# Minibinder against a DUF4203 domain-containing protein from Herpotrichiellaceae

The target was a DUF4203 domain-containing protein from the fungal family Herpotrichiellaceae; the sequence used may be one domain of it. The binder was a 63-residue minibinder. Every structure and every outcome on this page was computed; no affinity was measured.

Target sequence: MTTTTTTPSHQLARLIGPALLTISMAESVNAHIWASSSPPTIFLNGSIIFVSGLAIVRHHNLWTTSWPVLVTLSGWSGLALGLTRMLIPEKVLESVKKAQPRDVRAGALVVAGFGGAVTLCGYFAA

Starting binder sequence: NEEEEEENERIREFLLEIVKPVLPVAKFVLKVQKKNGDDPATQITEQQIAILEAVLKILESEQ

Predicted starting complex, target first:
Amino acid sequence: MTTTTTTPSHQLARLIGPALLTISMAESVNAHIWASSSPPTIFLNGSIIFVSGLAIVRHHNLWTTSWPVLVTLSGWSGLALGLTRMLIPEKVLESVKKAQPRDVRAGALVVAGFGGAVTLCGYFAA
Amino acid sequence: NEEEEEENERIREFLLEIVKPVLPVAKFVLKVQKKNGDDPATQITEQQIAILEAVLKILESEQ
């Protein structure tokens, strides 16, 4: 018997969590890249985030009081953030160029913390 | 073994749902970048398209 207790929530969390950690760490190390970006590049970034969020919600839209809600929240957050970058990329770029390094690092830490929590739940939660 | 195949297929479908719609958007962005003529990200976008096409080929070949 090879039956496991791994659920679809665990499977998605084990993908989404490490992805958020990796992306946020890469962004914090390379934050300067955003300042030299352009509106088409920000639009592409937004479309990737939006499509990813939509895929998450299509596969996992559970609103519970336990940890699987984190997967659902990542999906809906991706929809909102992705849509913003797709609709107002020039304003997003302006904000990035004005951002101080402290603010960029703080944002990356928030995303890394969320990604870490999702990762831990995907591998270690019941 | 059957559960492993179901898990792999679920993840494959999830990834295809992302890659398939993103690829045409990346090609559209590349077209806009080339029309503008001086976007420094054009070469990066071309590399991203090549990677997305390779990933799509791998995902589709696993059937």

The site was mostly helical. One stretch ran from Pro8 to Leu15, a second from Pro40 to Ser52, and a third from Ala55 to His59. Much of this surface was nonpolar (Leu12, Leu15, Phe43, Leu44, Ile48, Val51, Ala55, Ile56), with polar or charged spots at Gln11, Ser38, Arg58 and His59.

The starting binder covered it mainly with its long first helix. Phe14, Ile18, Pro21, Val22, Val25, Ala26, Val29 and Val32 lay against nonpolar target residues, while Arg10 and Glu17 made polar contacts. In each round below, replacements were made on the baseline, meaning the best design up to that point.

## 1. Glu17→Leu with Val22→Ile

Applied to the baseline, Glu17→Leu together with Val22→Ile was predicted to disfavor binding, by a wide margin. In the baseline, the binder's Glu17 formed a salt bridge with target Arg58 and a hydrogen bond to His59, and Val22 sat against Ile48 and Val51. The model gave no trustworthy placement for either new side chain. Leucine has no charge to offer Arg58, which may have contributed, but the pair was not separated. The baseline stayed as it was.

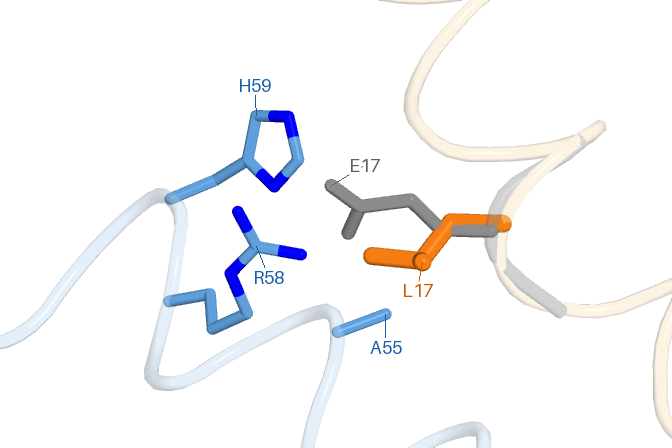
Glu17→Leu near target residues Ala55, Arg58 and His59, with the old side chain in gray, the new one in orange and the target's residues in blue. In every panel, a dashed line is a polar contact in that particular model; some don't hold up in repeat predictions, and the text doesn't count them.

## 2. Glu17→Thr with Pro21→Leu

Considered next was Glu17→Thr with Pro21→Leu, which was predicted to worsen binding greatly. The binder's Glu17 still held Arg58 and His59 in the baseline, and Pro21 rested on target Val51. Neither replacement could be placed with confidence, so its new contacts are unknown. Threonine is polar but uncharged, so it could not have kept the salt bridge; how much Leu21 added to the loss cannot be told. Neither change was carried forward.

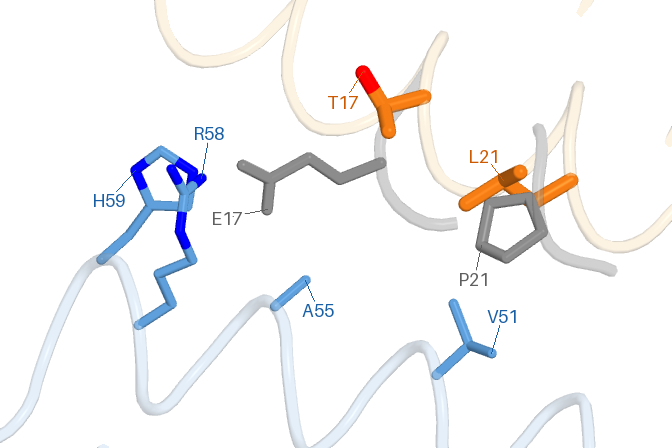
Glu17→Thr and Pro21→Leu near target residues Val51, Ala55, Arg58 and His59.

## 3. Glu3→Ser with Val29→Met

Glu3→Ser with Val29→Met seemed, in the model, to diminish affinity, and plainly so. The binder's Glu3, near the start of helix 1, had no lasting contact with the target, whereas Val29, further along the same helix, packed on target Pro40 and Leu44. The new positions were too uncertain to read. Methionine is longer than valine and may have fitted less well there, though Ser3 cannot be ruled out as a cause. The baseline was kept.

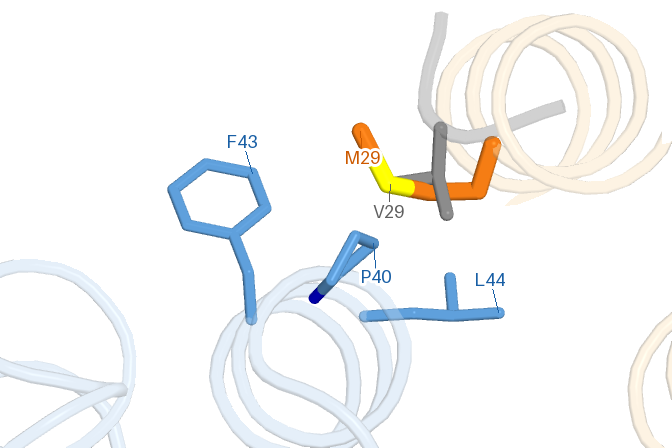
Val29→Met near target residues Pro40, Phe43 and Leu44.

## 4. Ile11→Tyr

The model said that Ile11→Tyr left the interface with the target about as strong as before. Ile11, on helix 1 of the binder, had only grazed target Gln11. Tyr11 did visibly more: it packed on Gln11 and Leu15, and its side chain hydrogen-bonded to the backbone of Gln11. The larger aromatic side chain could reach further, yet the added contacts brought no predicted gain, and nothing in them explains why. The replacement was not carried forward.

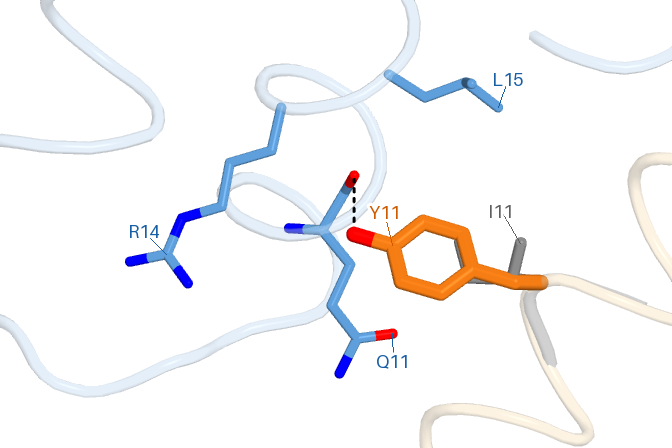
Ile11→Tyr near target residues Gln11, Arg14 and Leu15.

## 5. Glu7→Lys with Arg10→His

Entry for the Glu7→Lys, Arg10→His variant. Predicted verdict: impaired binder, by a plain margin. The binder's Glu7 had packed on target Gln11, and Lys7 kept that contact while adding Thr6. Arg10 had packed on Pro8 and hydrogen-bonded to Gln11; His10 held the hydrogen bond but lost Pro8. The shorter histidine side chain may have cost some packing, but with two replacements made at once the blame stays shared. The baseline did not change.

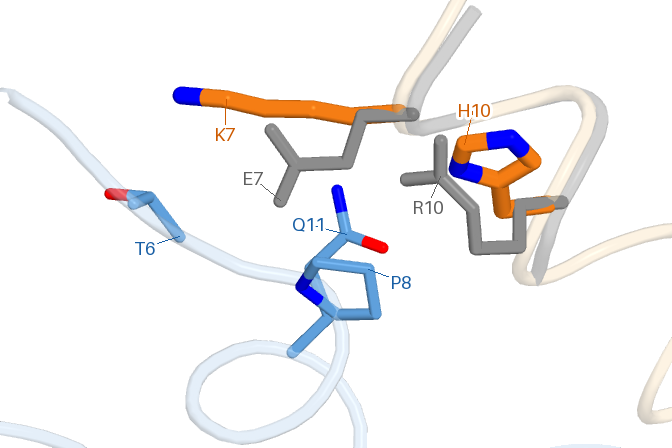
Glu7→Lys and Arg10→His near target residues Thr6, Pro8 and Gln11.

## 6. Ile58→Glu

Applied to the baseline, Ile58→Glu was predicted to be binding-neutral. Position 58 lies on the binder's second helix and had no steady contact with the target, either as isoleucine or as glutamate. A hydrogen bond between the binder's Gln33 and target Thr41 appeared elsewhere, without moving the overall result. A residue this far from the interface would be expected to have little direct influence on it, even when a nonpolar side chain becomes a charged one. The replacement was not adopted.

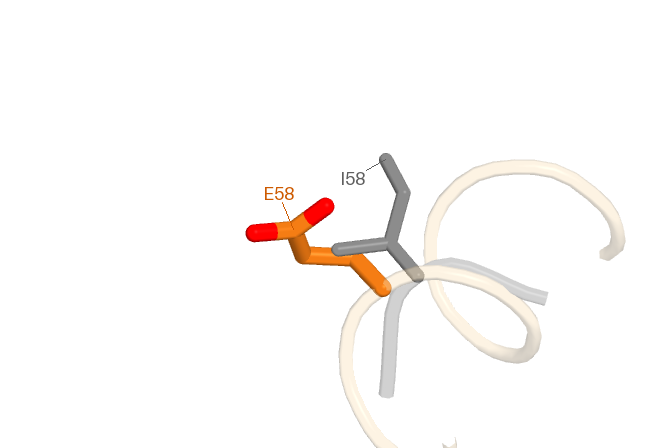
Ile58→Glu on the binder's second helix, with no target residue close enough to be drawn.

## 7. Glu17→Gln

Considered on its own, Glu17→Gln was predicted to worsen binding plainly. This was a small change in shape but not in charge. The binder's Glu17 had paired with target Arg58 through a salt bridge, hydrogen-bonded to His59 and packed on it. Gln17 still hydrogen-bonded to both residues and still packed on His59. What disappeared was the negative charge opposite Arg58, and that is the likeliest reason for the loss. Glu17 remained in the baseline.

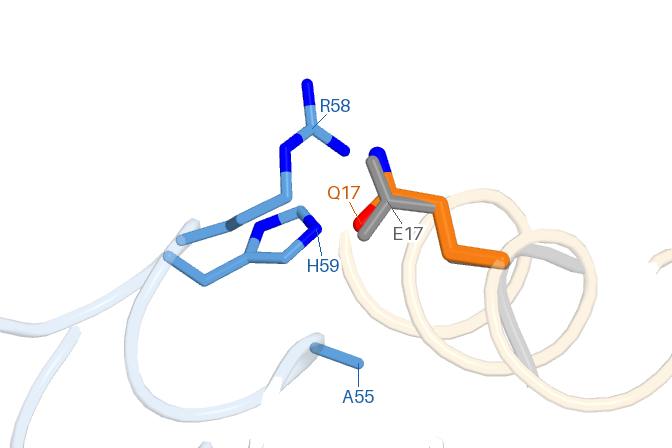
Glu17→Gln near target residues Ala55, Arg58 and His59.

## 8. Pro21→Lys

Pro21→Lys seemed to diminish predicted affinity, and the drop was large. The binder's Pro21, midway along helix 1, had packed on target Val51. The model did not settle on a reliable position for Lys21, so its contacts cannot be described. A charged lysine is a poor match for a nonpolar neighbor such as Val51, which probably accounts for at least part of the result. With no other replacement in this round, the loss belonged to position 21. Proline stayed.

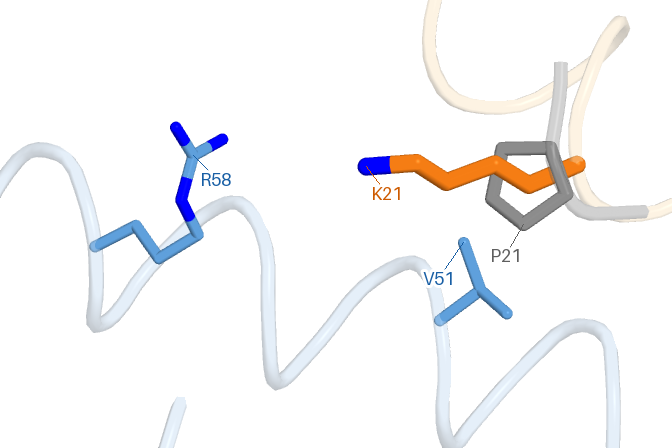
Pro21→Lys near target residues Val51 and Arg58.

## 9. Val29→Asp

The model said that Val29→Asp weakened the interface with the target severely. Val29 had nestled against target Pro40 and Leu44, both nonpolar. No dependable placement emerged for Asp29. Putting a negative charge where the target offers nonpolar surface would be expected to be costly, since water is then the better partner for the acid. This was a single replacement, so the effect could be assigned to it. The baseline kept Val29.

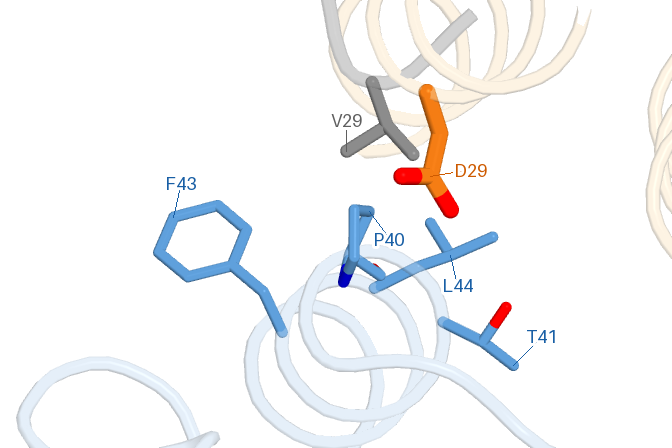
Val29→Asp near target residues Pro40, Thr41, Phe43 and Leu44.

## 10. Glu3→Asp with Glu17→Lys

Entry for the Glu3→Asp, Glu17→Lys variant. Predicted verdict: badly impaired binder. The binder's Glu3 had no steady target contact in the baseline, while Glu17 held its salt bridge with target Arg58 and its hydrogen bond to His59. Neither new side chain was placed confidently. Lys17 would bring a positive charge toward the positive Arg58, so repulsion is a reasonable suspicion, though the round did not test Lys17 alone. Both replacements were dropped.

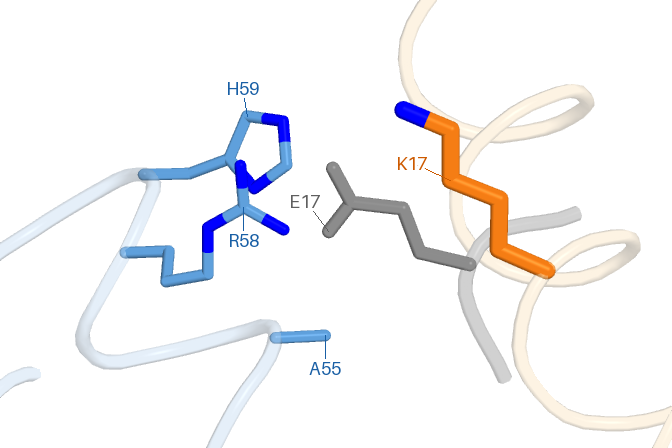
Glu17→Lys near target residues Ala55, Arg58 and His59.

## 11. Glu17→Asp with Ile18→Phe

Applied to the baseline, Glu17→Asp with Ile18→Phe was predicted to disfavor binding plainly. The binder's Asp17 kept the salt bridge with target Arg58 and the hydrogen bond to His59, losing only the packing on His59. Ile18 had packed on Val51, Ser52 and Ala55; Phe18 touched Ile48 and Ser52 instead. The bulkier phenylalanine may have been harder to fit in that space, but the shorter acid could also have contributed. The baseline was unchanged.

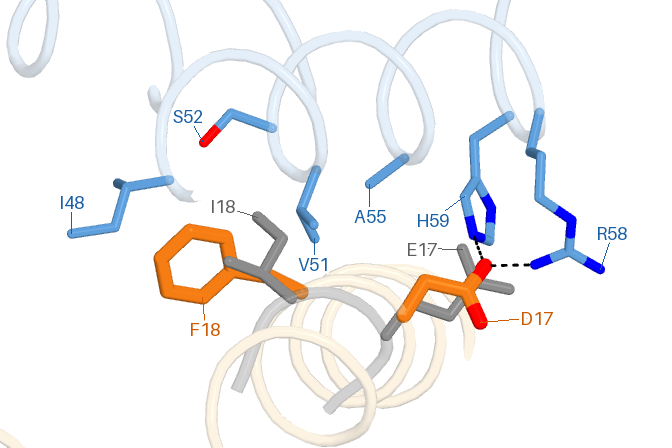
Glu17→Asp and Ile18→Phe near target residues Ile48, Val51, Ser52, Ala55, Arg58 and His59.

## 12. Arg10→Tyr

Considered alone, Arg10→Tyr was predicted to improve binding plainly. The binder's Arg10 had packed on target Pro8 and hydrogen-bonded to Gln11. Tyr10 gave up that hydrogen bond but packed on Pro8, Gln11, Leu12 and His59, and its side chain hydrogen-bonded to the backbone of His59. Tyrosine joins a broad aromatic face to a polar hydroxyl, which probably suited this mixed patch. The hydrogen bond from the binder's Gln33 to target Thr41 also appeared. Tyr10 was carried forward into a new baseline.

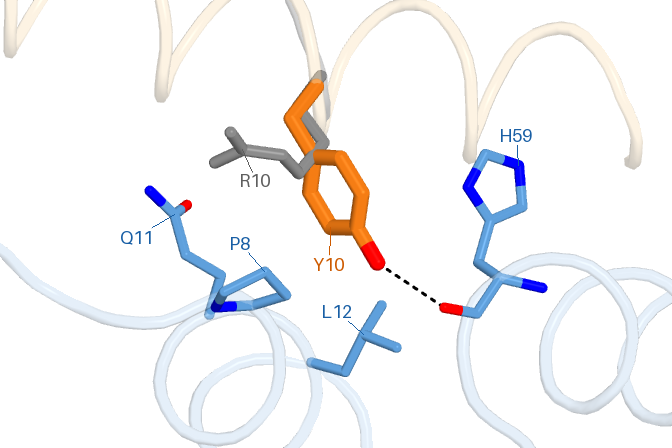
Arg10→Tyr near target residues Pro8, Gln11, Leu12 and His59.

## 13. Tyr10→Ile

Tyr10→Ile seemed to diminish predicted affinity plainly. The binder's Tyr10 had covered target Pro8, Gln11, Leu12 and His59 and hydrogen-bonded to the backbone of His59. Ile10 kept no more than a marginal contact with Pro8. Isoleucine is nonpolar but smaller, and it has no hydroxyl, so it probably could not replace either the packing or the hydrogen bond. Tyr10 stayed in the baseline.

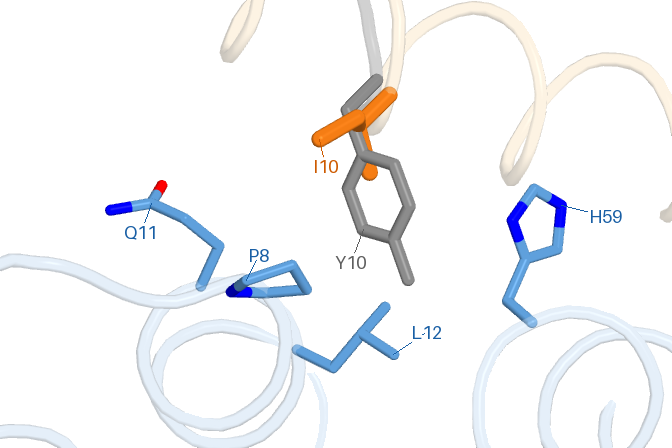
Tyr10→Ile near target residues Pro8, Gln11, Leu12 and His59.

## 14. Phe14→Leu with Gln33→Lys

The model said that Phe14→Leu with Gln33→Lys weakened the interface with the target severely. The binder's Phe14 had reached five target residues, Leu12, Leu15, Ala55, Ile56 and His59, and Gln33 had hydrogen-bonded to Thr41. Neither replacement had a position clear enough to interpret. Leucine is smaller than phenylalanine and has no ring, so it may have left part of this nonpolar area uncovered. Lys33 could share the responsibility. The baseline was retained.

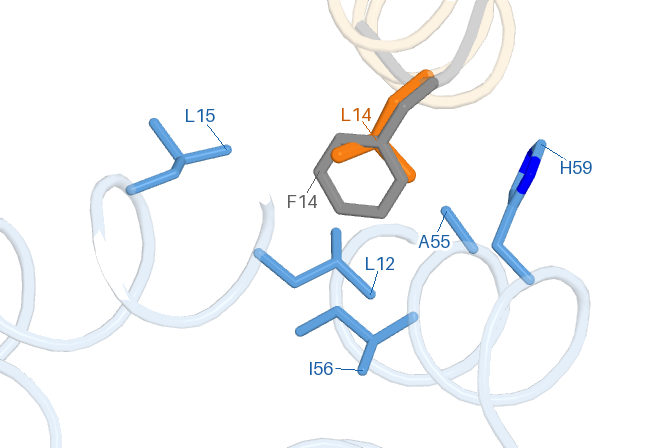
Phe14→Leu near target residues Leu12, Leu15, Ala55, Ile56 and His59.

## 15. Glu3→Asp

Entry for the Glu3→Asp variant. Predicted verdict: equivalent binder. The binder's residue 3 had no steady contact with the target before or after, and the negative charge was kept, so little change would be expected. The same replacement had accompanied Glu17→Lys in Round 10. Its neutrality here, on a baseline that now had Tyr10, shifts suspicion for that earlier loss toward Lys17. Asp3 was not adopted.

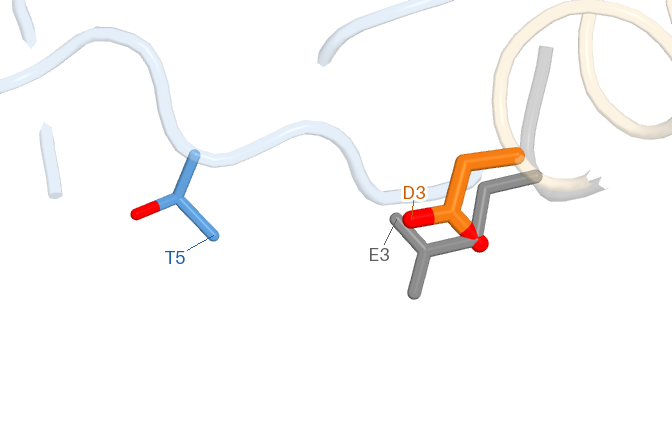
Glu3→Asp near target residue Thr5.

## 16. Glu7→Ala with Ile11→Met

Applied to the baseline, Glu7→Ala with Ile11→Met was predicted to favor binding plainly. The binder's Ala7 kept its contact with target Gln11 but lost the one with Thr6. Ile11 had packed only on Gln11, whereas Met11 also reached Leu12 and Leu15. Val29 added a contact with Phe43. Methionine's longer nonpolar side chain may have helped at the two leucines, but the separate share of Ala7 is unknown. Both replacements joined the baseline.

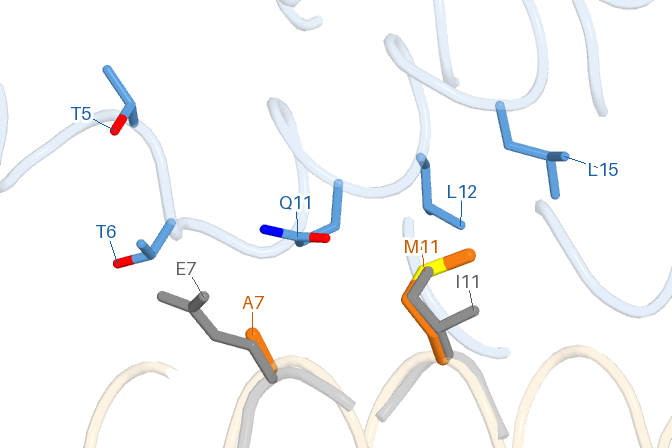
Glu7→Ala and Ile11→Met near target residues Thr5, Thr6, Gln11, Leu12 and Leu15.

## 17. Glu17→Asp with Asp39→Gln

Considered as a pair, Glu17→Asp with Asp39→Gln was predicted to improve binding plainly. The binder's Asp17 preserved the salt bridge with target Arg58 and the hydrogen bond to His59, though not the packing on His59. Position 39, at the binder's second helix, had no steady target contact before or after. Keeping the negative charge may explain why Asp17 was tolerated, but the contacts do not account for a gain. Both replacements entered the baseline together.

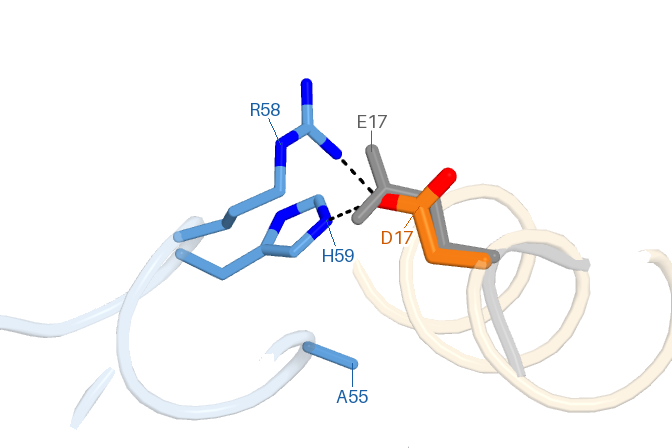
Glu17→Asp near target residues Ala55, Arg58 and His59.

## 18. Glu13→Met with Phe14→Tyr

Glu13→Met with Phe14→Tyr seemed to diminish predicted affinity by a large amount. The binder's residue 13 made only a marginal contact with target His59 in either form. Tyr14 touched the same five residues as Phe14: Leu12, Leu15, Ala55, Ile56 and His59. Elsewhere, Ala26 lost its contact with Leu44. Tyrosine's added hydroxyl may sit poorly in a largely nonpolar area, but the contacts do not explain so large a drop, and Met13 may have mattered too. The baseline held.

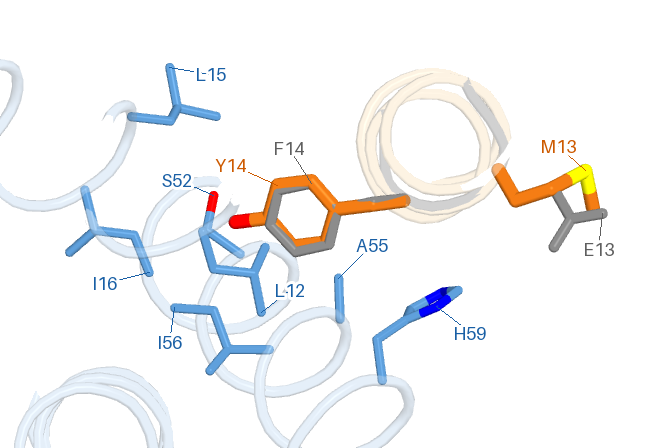
Phe14→Tyr and Glu13→Met near target residues Leu12, Leu15, Ile16, Ser52, Ala55, Ile56 and His59.

## 19. Phe14→Met with Ala41→Leu

The model said that Phe14→Met with Ala41→Leu weakened the interface with the target severely. The binder's Phe14 again had the most to lose, with its contacts to target Leu12, Leu15, Ala55, Ile56 and His59. Ala41, on helix 2, had only brushed Thr41. Neither new side chain was placed reliably. Methionine is nonpolar but lacks an aromatic ring, which may have mattered; the effect of Leu41 was not isolated. The baseline was left alone.

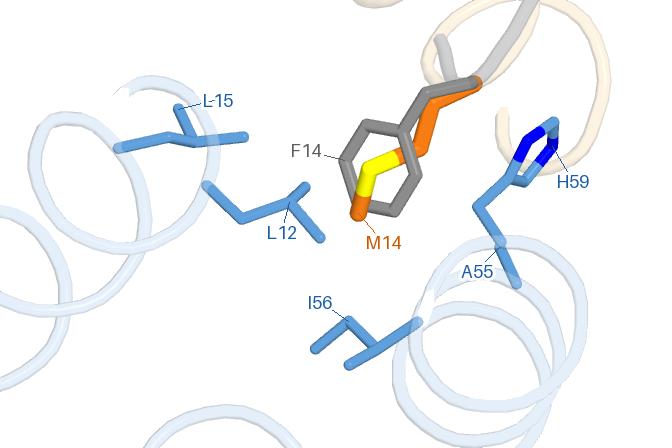
Phe14→Met near target residues Leu12, Leu15, Ala55, Ile56 and His59.

## The final design

The best design was the baseline left by Round 17. It differed from the start by Glu7→Ala, Arg10→Tyr, Ile11→Met, Glu17→Asp and Asp39→Gln, and was predicted to bind far better than the starting binder.

Final binder sequence: NEEEEEANEYMREFLLDIVKPVLPVAKFVLKVQKKNGDQPATQITEQQIAILEAVLKILESEQ

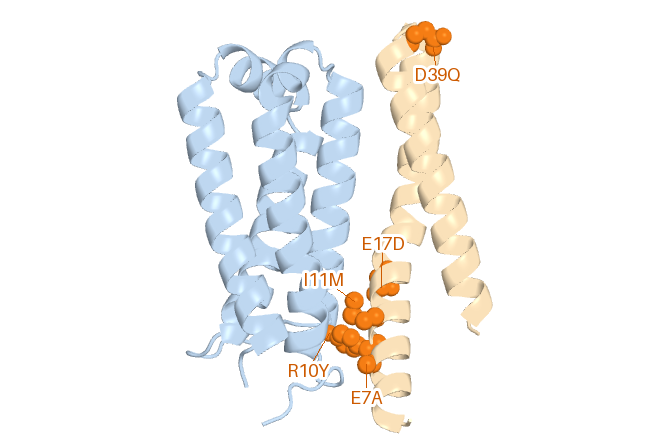
The whole final complex, with the target in pale blue, the binder in pale orange and the side chains that differ from the start as orange spheres.

## What this target wants from a binder

The predictions favored a long helix with a nonpolar face and a few well-placed polar groups. Position 10 gave the clearest lesson: tyrosine outranked both arginine and isoleucine in single replacements, pairing aromatic packing near Pro8, Leu12 and His59 with a hydrogen bond to the backbone of His59.

Position 17 wanted a negative charge facing Arg58. Glutamine alone cost affinity in the model, and leucine, threonine and lysine all appeared in pairs that fell far behind. Aspartate kept the salt bridge, but it appeared in one losing pair and one gaining pair, so its advantage over glutamate is unproven.

Phenylalanine is the safest choice at position 14, over Leu12, Leu15, Ala55 and Ile56. Leucine, tyrosine and methionine each came with large predicted losses, though always alongside another replacement. Positions 21 and 29 should stay nonpolar: lysine at 21 and aspartate at 29 were each very costly alone. The paired rounds also give reason for caution with leucine at 21 and methionine at 29. Isoleucine remains the better-supported choice at 18, since phenylalanine was tried only in a losing pair.

Position 11 was more forgiving. Tyrosine was neutral, and methionine reached more of the leucines in a gaining pair with Ala7. Away from the interface, the single replacements at positions 3 and 58 changed little. What the predictions most warn against is placing charge on the nonpolar stretch around Pro40, Leu44 and Val51, or removing it opposite Arg58.